User: The target is a bacterial cupin domain protein.

Target sequence: MPKAPAFVVAHLPDLPGTPCPCGTARRAFAEVESFPATVHLTEIAATAKVHYHKTLTETYVVQECDDDAFIELDGQAHPVRPGTAILISPGTRHRAVGKMKVIIFCTPKFDPNDEWFD

Starting minibinder: MSKIDELVKGLNPAARDLALDYIRAFILRLELKGPNISEAEIREDAEYHVDSFRHNVAYYIEQGKPGFDPNEPYEVDLELMVEIGRELKARQ

Structure prediction before any mutation:
Amino acid sequence: MPKAPAFVVAHLPDLPGTPCPCGTARRAFAEVESFPATVHLTEIAATAKVHYHKTLTETYVVQECDDDAFIELDGQAHPVRPGTAILISPGTRHRAVGKMKVIIFCTPKFDPNDEWFD
Amino acid sequence: MSKIDELVKGLNPAARDLALDYIRAFILRLELKGPNISEAEIREDAEYHVDSFRHNVAYYIEQGKPGFDPNEPYEVDLELMVEIGRELKARQ
């Protein structure tokens, strides 16, 4: 297996979509062993159940959203707009409400089993 | 019997839990918009959350999640969800 590449380029919209409770996720760099994170483009078109992570930290950067979209954070509605960034630490209960397109920086790498519910 | 109770009464326990969670999101969105929310906005938000429920049921059925048997009914009445929104507005 090669050591860290000098660079890797991905065009997130061109990646294959994976269904998720909130819509569709396109995840880059999972296969780059030397990189401790994944970078996602997630098109949110459904409200998911409130959830939290025990290990993952997610940073959302909102690209597009409905005028009345928000991120629910520990039971509170936090309105968003293009350019809003939200750092979500492990343990924080969260979900997106309303349609939005979000870049998610996930550290450590995304693990679908690190999704927990109250 | 409340409108919420009517909405979820035909659902099995797993689907009922899911629907109640989505009703809470719907309520939070309406509360954020405040007492001047229009009839059209109530319906639009109700449609979004009913569609979210349908999407997640389909997702959980495909994943084989316990409690989401494809041969059971998972109907949620949009008009009841709209009525829940109207009751919330009236109480504000």
């Amino acid at each position: 297996m090669p050591k860290a590449p000098a660079f890797v380029v991905a065009h997130l919209p061109d990646l294959p979509g994976t269904p998720c409770p909130c819509g569709t996720a396109r995840r880059a760099f999972a296969e780059v062993e030397s990189f401790p994170a994944t970078v996602h483009l997630t098109e949110i078109a459904a409200t998911a159940k409130v959830h939290y992570h025990k290990t993952l930290t997610e940073t959302y950067v909102v690209q597009e959203c409905d005028d009345d979209a928000f991120i629910e954070l520990d039971g509170q509605a936090h309105p968003v707009r293009p350019g809003t960034a939200i750092l979500i630490s492990p343990g924080t209960r969260h979900r997106a409400v309303g349609k939005m397109k979000v870049i998610i920086f996930c550290t450590p790498k995304f693990d679908p089993n690190d999704e927990w519910f109250d | 019997m409340s409108k919420i109770d009517e909405l979820v009464k035909g659902l099995n326990p797993a689907a009922r839990d899911l629907a109640l969670d989505y009703i809470r999101a719907f309520i939070l969105r309406l509360e954020l918009k405040g007492p001047n929310i229009s009839e059209a906005e109530i319906r639009e938000d109700a449609e979004y959350h009913v569609d979210s429920f349908r999407h997640n049921v389909a997702y959980y059925i495909e994943q084989g999640k316990p409690g989401f048997d494809p041969n059971e009914p998972y109907e949620v009445d949009l008009e009841l969800m709209v009525e829940i929104g109207r009751e919330l507005k009236a109480r504000q």

Expert: All structures and binding changes here are computed predictions, not measurements.

User: I'm deciding whether to order the binder variant with R29F and K33R. Does it bind better or worse than the starting design?

Expert: Far worse; predicted binding drops sharply. In the binder's second helix, R29 and K33 both form salt bridges with the target's D68, and R29 also rests against target F70 and V97. Both bridges disappear: F29 lies against target P21 and R33 only grazes A46, suggesting that the binder has shifted. Neither change can be blamed alone, and the starting design remains the template for further changes.

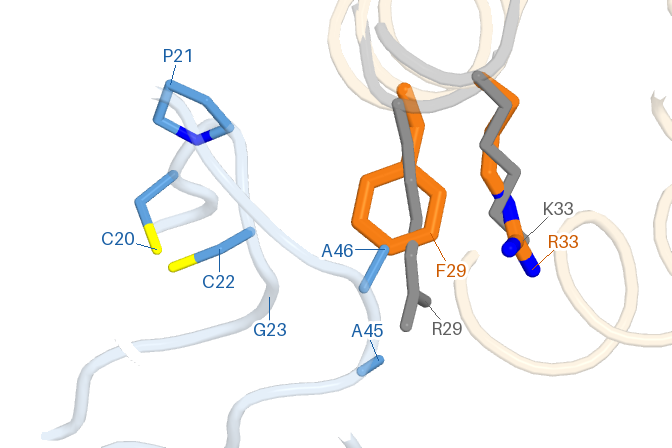
R29F and K33R near target P21 and A46, with the old binder overlaid on the new pose, old side chains in gray, new ones in orange and target residues in blue. These views use one predicted model apiece and draw its polar contacts as dashes; the discussion ignores those that don't recur across predictions.

User: What would you expect S52R to do to binding strength?

Expert: Probably weaken it greatly. Binder S52, in the third helix, sits against target A46 and T47 and hydrogen bonds to the T47 backbone. With arginine, no reliable bound arrangement emerges, plausibly because such a long side chain cannot fit where serine does. The template keeps S52.

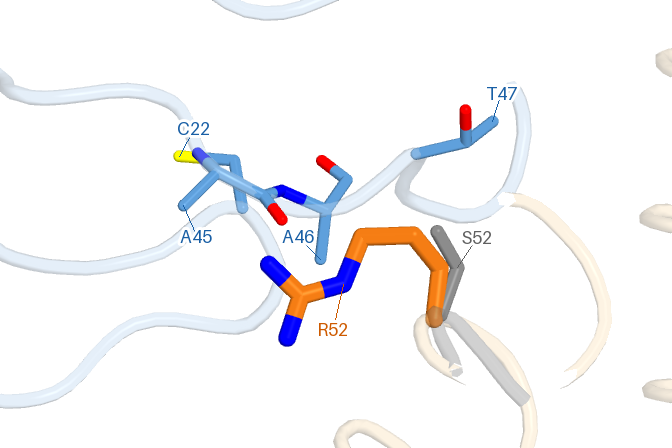
S52R near target A46 and T47, with the variant overlaid on the template's pose.

User: Does the variant with R29Q and R91Q hold onto the target as well as before?

Expert: Yes, and it is predicted to hold better. Q29 stays against target F70 but gives up the D68 salt bridge and the V97 contact. Position 91, in the binder's fourth helix, makes no lasting target contact either way. These contacts don't explain the gain, and neither change is isolated. Both enter the template.

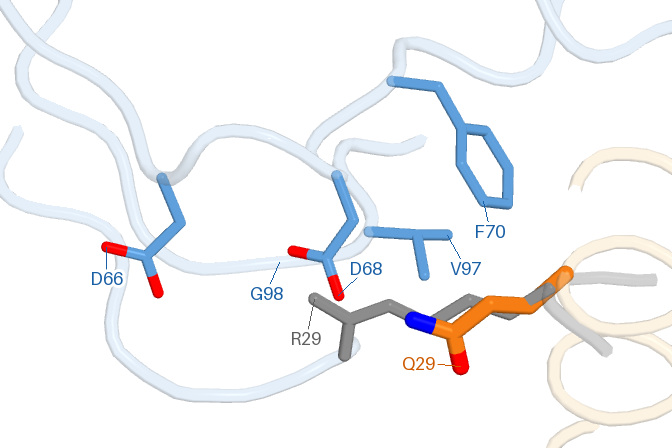
R29Q with target D68, F70 and V97.

User: With D21Q, is binding tightened or loosened?

Expert: Greatly loosened, by the look of the prediction. Binder D21, in the second helix, forms a salt bridge with target R95, lies against K49 and hydrogen bonds to the V50 backbone, while its own backbone bonds to R95. The glutamine variant has no dependable placement on the target. Losing the negative charge between two basic residues is a likely cause, and D21 stays.

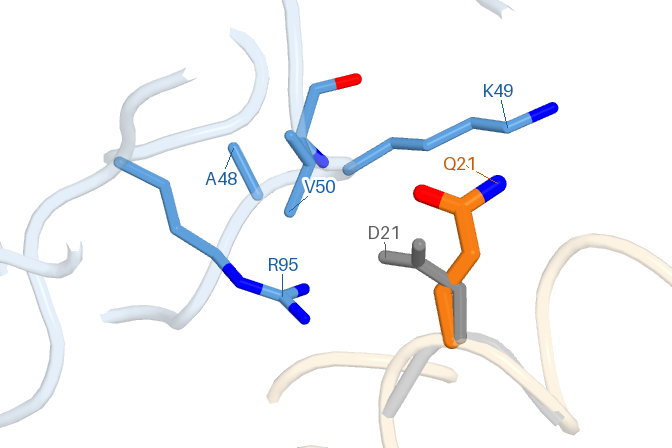
D21Q near target K49, V50 and R95, with the variant overlaid on the template's pose.

User: How do D21V and K33R together affect recognition of the target?

Expert: Predicted recognition suffers badly. Valine cannot reproduce D21's salt bridge with target R95. Arginine retains the charge that K33 pairs with target D68, but the binder's position is too uncertain to say whether that pairing survives. The two effects can't be separated here, and neither change is kept.

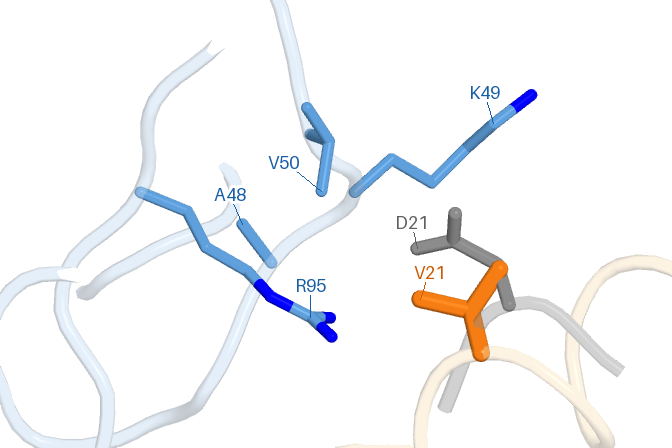
D21V with target K49, V50 and R95.

User: Would H49E bind better or worse than the template?

Expert: Better; predicted binding improves. At this position in the binder's third helix, both histidine and glutamate touch target T47 and hydrogen bond to it. Binder Q29 also gains contact with target V97. A carboxylate may be a better partner for threonine, though the nearly unchanged contacts leave that uncertain. E49 joins the template.

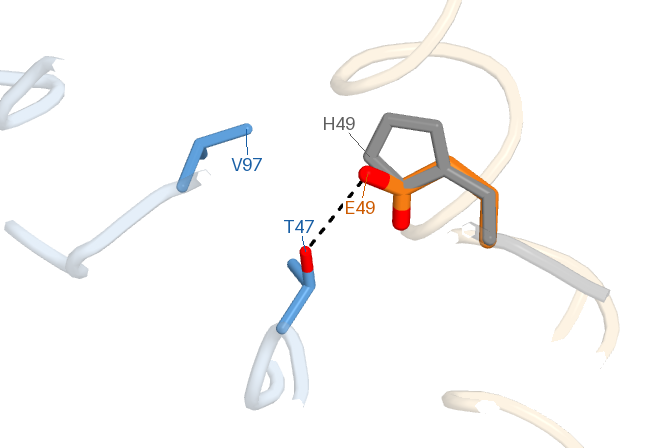
H49E with target T47 and V97.

User: What should R24Q do to binding strength, if anything?

Expert: Probably nothing. Binder R24 only brushes target R95, and so does glutamine. Removing a positive charge near another might seem useful, but the contact is apparently too marginal to matter. The salt bridge from binder D17 to target K49 also drops out, with no evident cost. The template keeps R24.

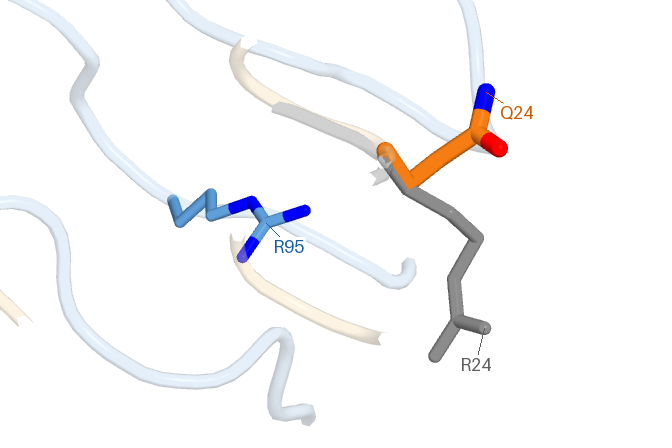
R24Q beside target R95.

User: Does D21V on its own hold onto the target as well as the template?

Expert: No, it is predicted to hold far less well. V21 retains the contact with target K49 and its backbone bond to R95, but loses the R95 salt bridge and the V50 hydrogen bond. Binder D17 also loses its bridge to K49, and binder E49 its packing against T47. Valine therefore does harm without K33R, and D21 stays.

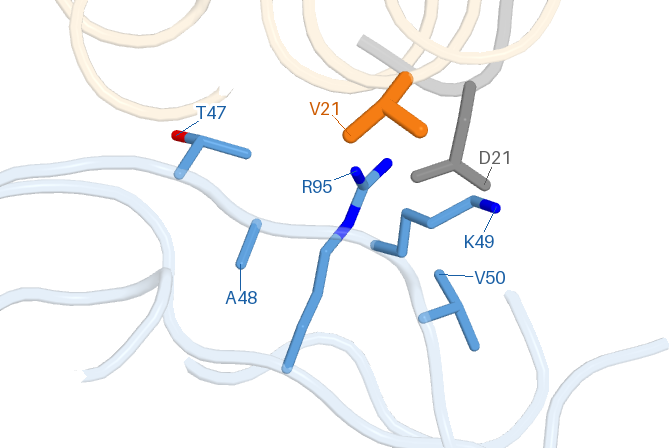
D21V with target T47, K49, V50 and R95.

User: Does D21S tighten or loosen binding?

Expert: It loosens it in the prediction, though less drastically than valine. Serine hydrogen bonds to target R95 and keeps the backbone bond, but loses the salt bridge and the K49 and V50 contacts. Binder E49 again packs less against T47. A short polar side chain seems to replace only part of what aspartate does, so the template is unchanged.

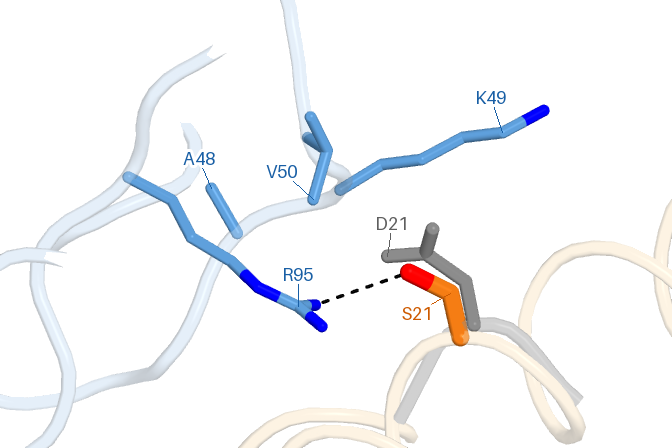
D21S with target K49, V50 and R95.

User: What is the effect of A25N with Y59I on recognition?

Expert: Modelled recognition suffers severely. Binder A25 lightly touches target T47, F70, R95 and V97, and the larger asparagine presses against R95 and V97. Binder Y59 covers the target's P19, C20 and P21 loop, whereas isoleucine reaches only C20. Binder H55 gains contact with P21, but L28, L32 and E49 each lose a target contact. Crowding at 25, reduced coverage at 59 or both could be responsible. Neither is kept.

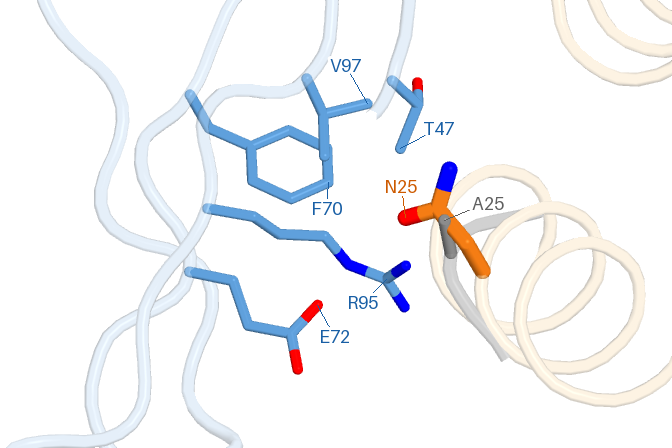
A25N among target T47, F70, E72, R95 and V97.

User: Is D21A a better or worse binder than the template?

Expert: Far worse; computed binding falls steeply. Alanine has none of aspartate's contacts with target K49, V50 and R95 and lies against F70 instead. Binder D17, L32 and E49 lose contacts too. This suggests that D21 helps fix where the whole helix sits, and it remains in the template.

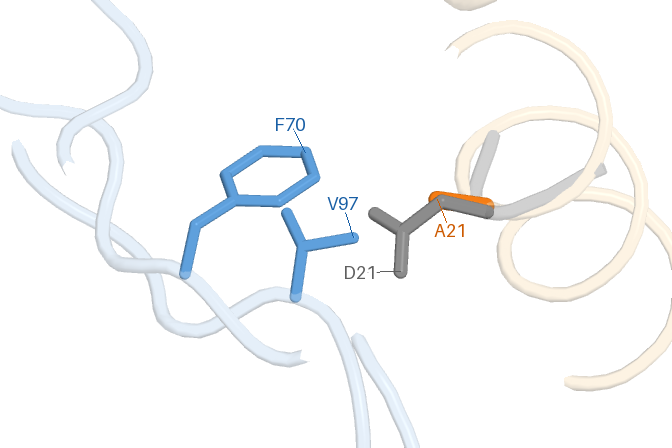
D21A near target F70 and V97, with the old binder overlaid on the new pose.

User: What would you expect from Y22L?

Expert: Probably stronger binding. Binder Y22, in the second helix, lies against target T47 and A48 and hydrogen bonds to the T47 backbone. Leucine keeps only the T47 packing, while binder H55 gains contact with target P21. The smaller nonpolar side chain may let the binder settle more comfortably against these loops, outweighing the lost bond. L22 enters the template.

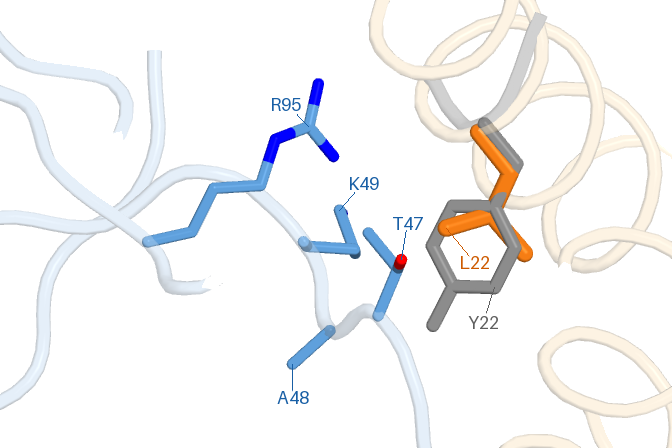
Y22L with target T47, A48 and K49.

User: Does the L18I variant still hold on as well?

Expert: Yes, about as well, according to the prediction. Leucine and isoleucine at binder position 18 both rest against target K49, so either hydrophobic shape seems adequate. Binder N56 loses its hydrogen bond to the target's P21 backbone without a clear penalty. The template keeps L18.

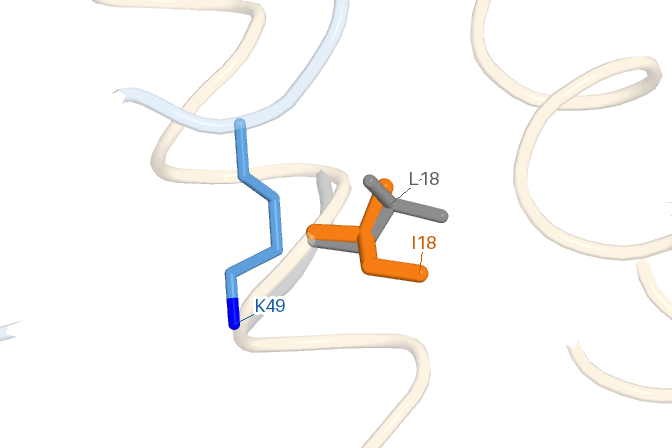
L18I beside target K49.

User: With D21Q and L28M, is binding tightened or loosened?

Expert: Much loosened, going by the model. Q21 keeps aspartate's contacts with target K49, V50 and R95 except for the salt bridge. M28 retains leucine's contacts with target F70 and E72 and adds A77, while binder E49 and H55 lose packing. L28M is not isolated, but the missing charge is the likelier cause, since D21Q alone also fares badly. Neither carries forward.

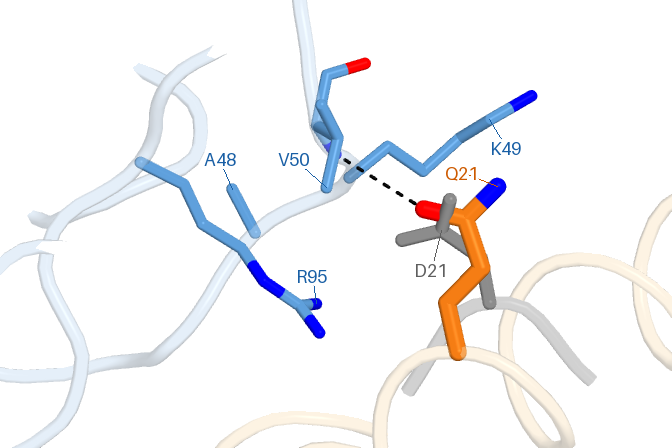
D21Q with target K49, V50 and R95.

User: How does L32V affect recognition?

Expert: Predicted recognition is essentially the same. Binder L32, further along the second helix, touches target F70 and P79. The shorter valine reaches only F70, suggesting that the P79 contact adds little. L32 stays.

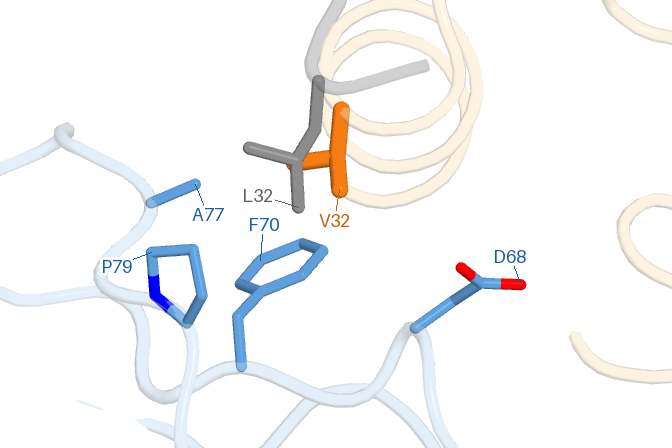
L32V with target F70 and P79.

User: Would L32M bind better or worse than the template?

Expert: Neither; predicted binding is about the same. The flexible methionine keeps target F70 and P79 and also reaches A77. Covering more of this patch brings no apparent benefit, so the template keeps leucine.

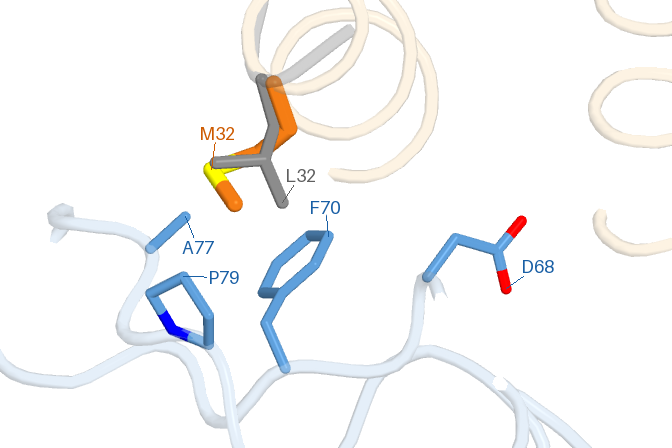
L32M with target F70, A77 and P79.

User: What should L22H with Y48V do to binding strength?

Expert: Probably weaken it. H22 touches target T47, as leucine does. Binder Y48, in the third helix, lies against target A45, A46, G98 and K99 and hydrogen bonds to the A46 and G98 backbones. Valine loses all of this and merely skims T47, and binder N56 loses its bond to P21. The missing tyrosine is the more plausible cause, although histidine may contribute. Neither change is kept.

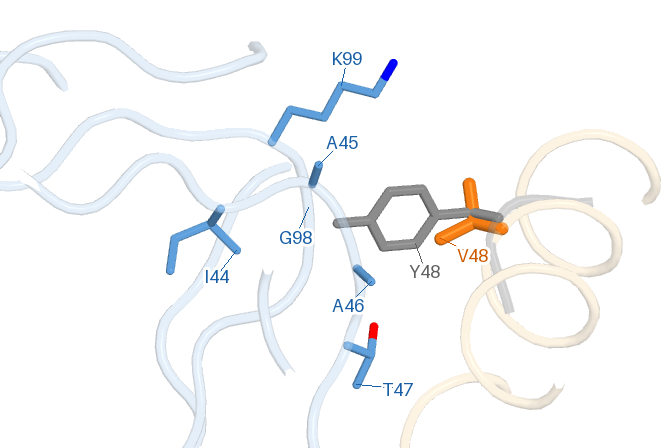
Y48V with target A45, A46, T47, G98 and K99.

User: Does L32D hold onto the target as well as the template?

Expert: Yes, about as well in the prediction. Aspartate keeps the contact with target F70 and trades P79 for A77. That even a charged side chain is tolerated suggests a partly exposed position at the interface's edge. The template is unchanged.

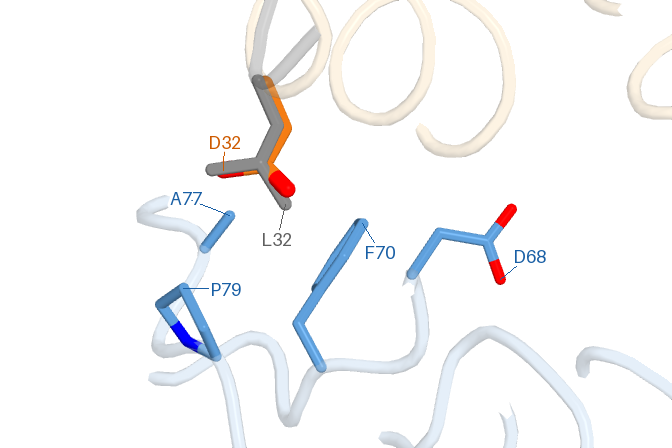
L32D with target F70, A77 and P79.

User: With Y59K, is binding tightened or loosened?

Expert: Greatly loosened, by the look of the model, and the binder docks differently. Y59's contacts with target P19, C20 and P21 are gone. K59 instead forms a salt bridge with target D74 and a hydrogen bond to the G91 backbone, close to the like-charged R93. Lysine probably cannot replace an aromatic face against the prolines, and its new contacts don't compensate. Y59 stays.

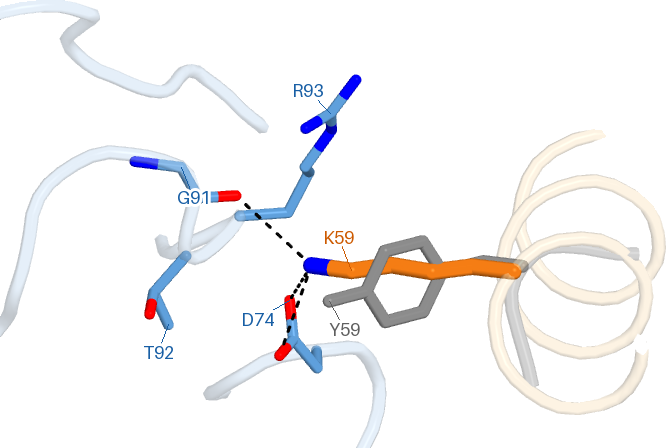
Y59K near target D74, G91 and R93, with the old binder overlaid on the new pose.

User: Which design is best overall?

Expert: The template carrying Y22L, R29Q, H49E and R91Q. It is predicted to bind far better than the starting design, with a confidently modelled interface.

Its sequence: MSKIDELVKGLNPAARDLALDLIRAFILQLELKGPNISEAEIREDAEYEVDSFRHNVAYYIEQGKPGFDPNEPYEVDLELMVEIGRELKAQQ

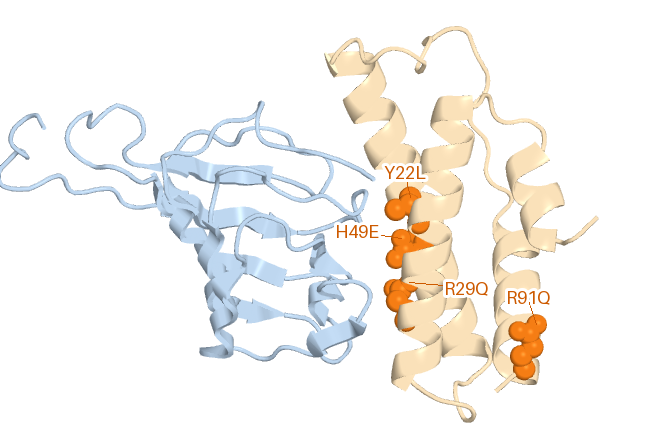
The final complex, with the target in pale blue, the binder in pale orange and side chains that differ from the start as orange spheres.

User: What does this target want from a binder?

Expert: The predictions favor two helices anchored by a few well-matched side chains. The clearest preference is aspartate at binder position 21, paired with target R95 and touching K49 and V50. Every neutral replacement tried does worse, with serine the least damaging.

Around target A46 and T47, they favor a small serine at binder position 52, glutamate over histidine at 49 and leucine over tyrosine at 22. Tyrosine at 59 covers the target's P19 to P21 loop. Tyrosine at 48, bonding to the A46 and G98 backbones, and alanine at 25, next to V97, also look worth retaining, though the evidence for each comes from paired changes. The same caveat applies to glutamine at 29, against target F70 and V97.

Binder positions 18, 24 and 32 tolerate the changes tried without predicted gain. The predictions argue against removing the charge at 21, putting a bulky arginine at 52, replacing the ring at 59 with lysine, or combining R29F with K33R. They also give no reason to add contacts for their own sake: methionine at 32 touches more of the target to no effect, while leucine at 22 touches less and is predicted to bind better.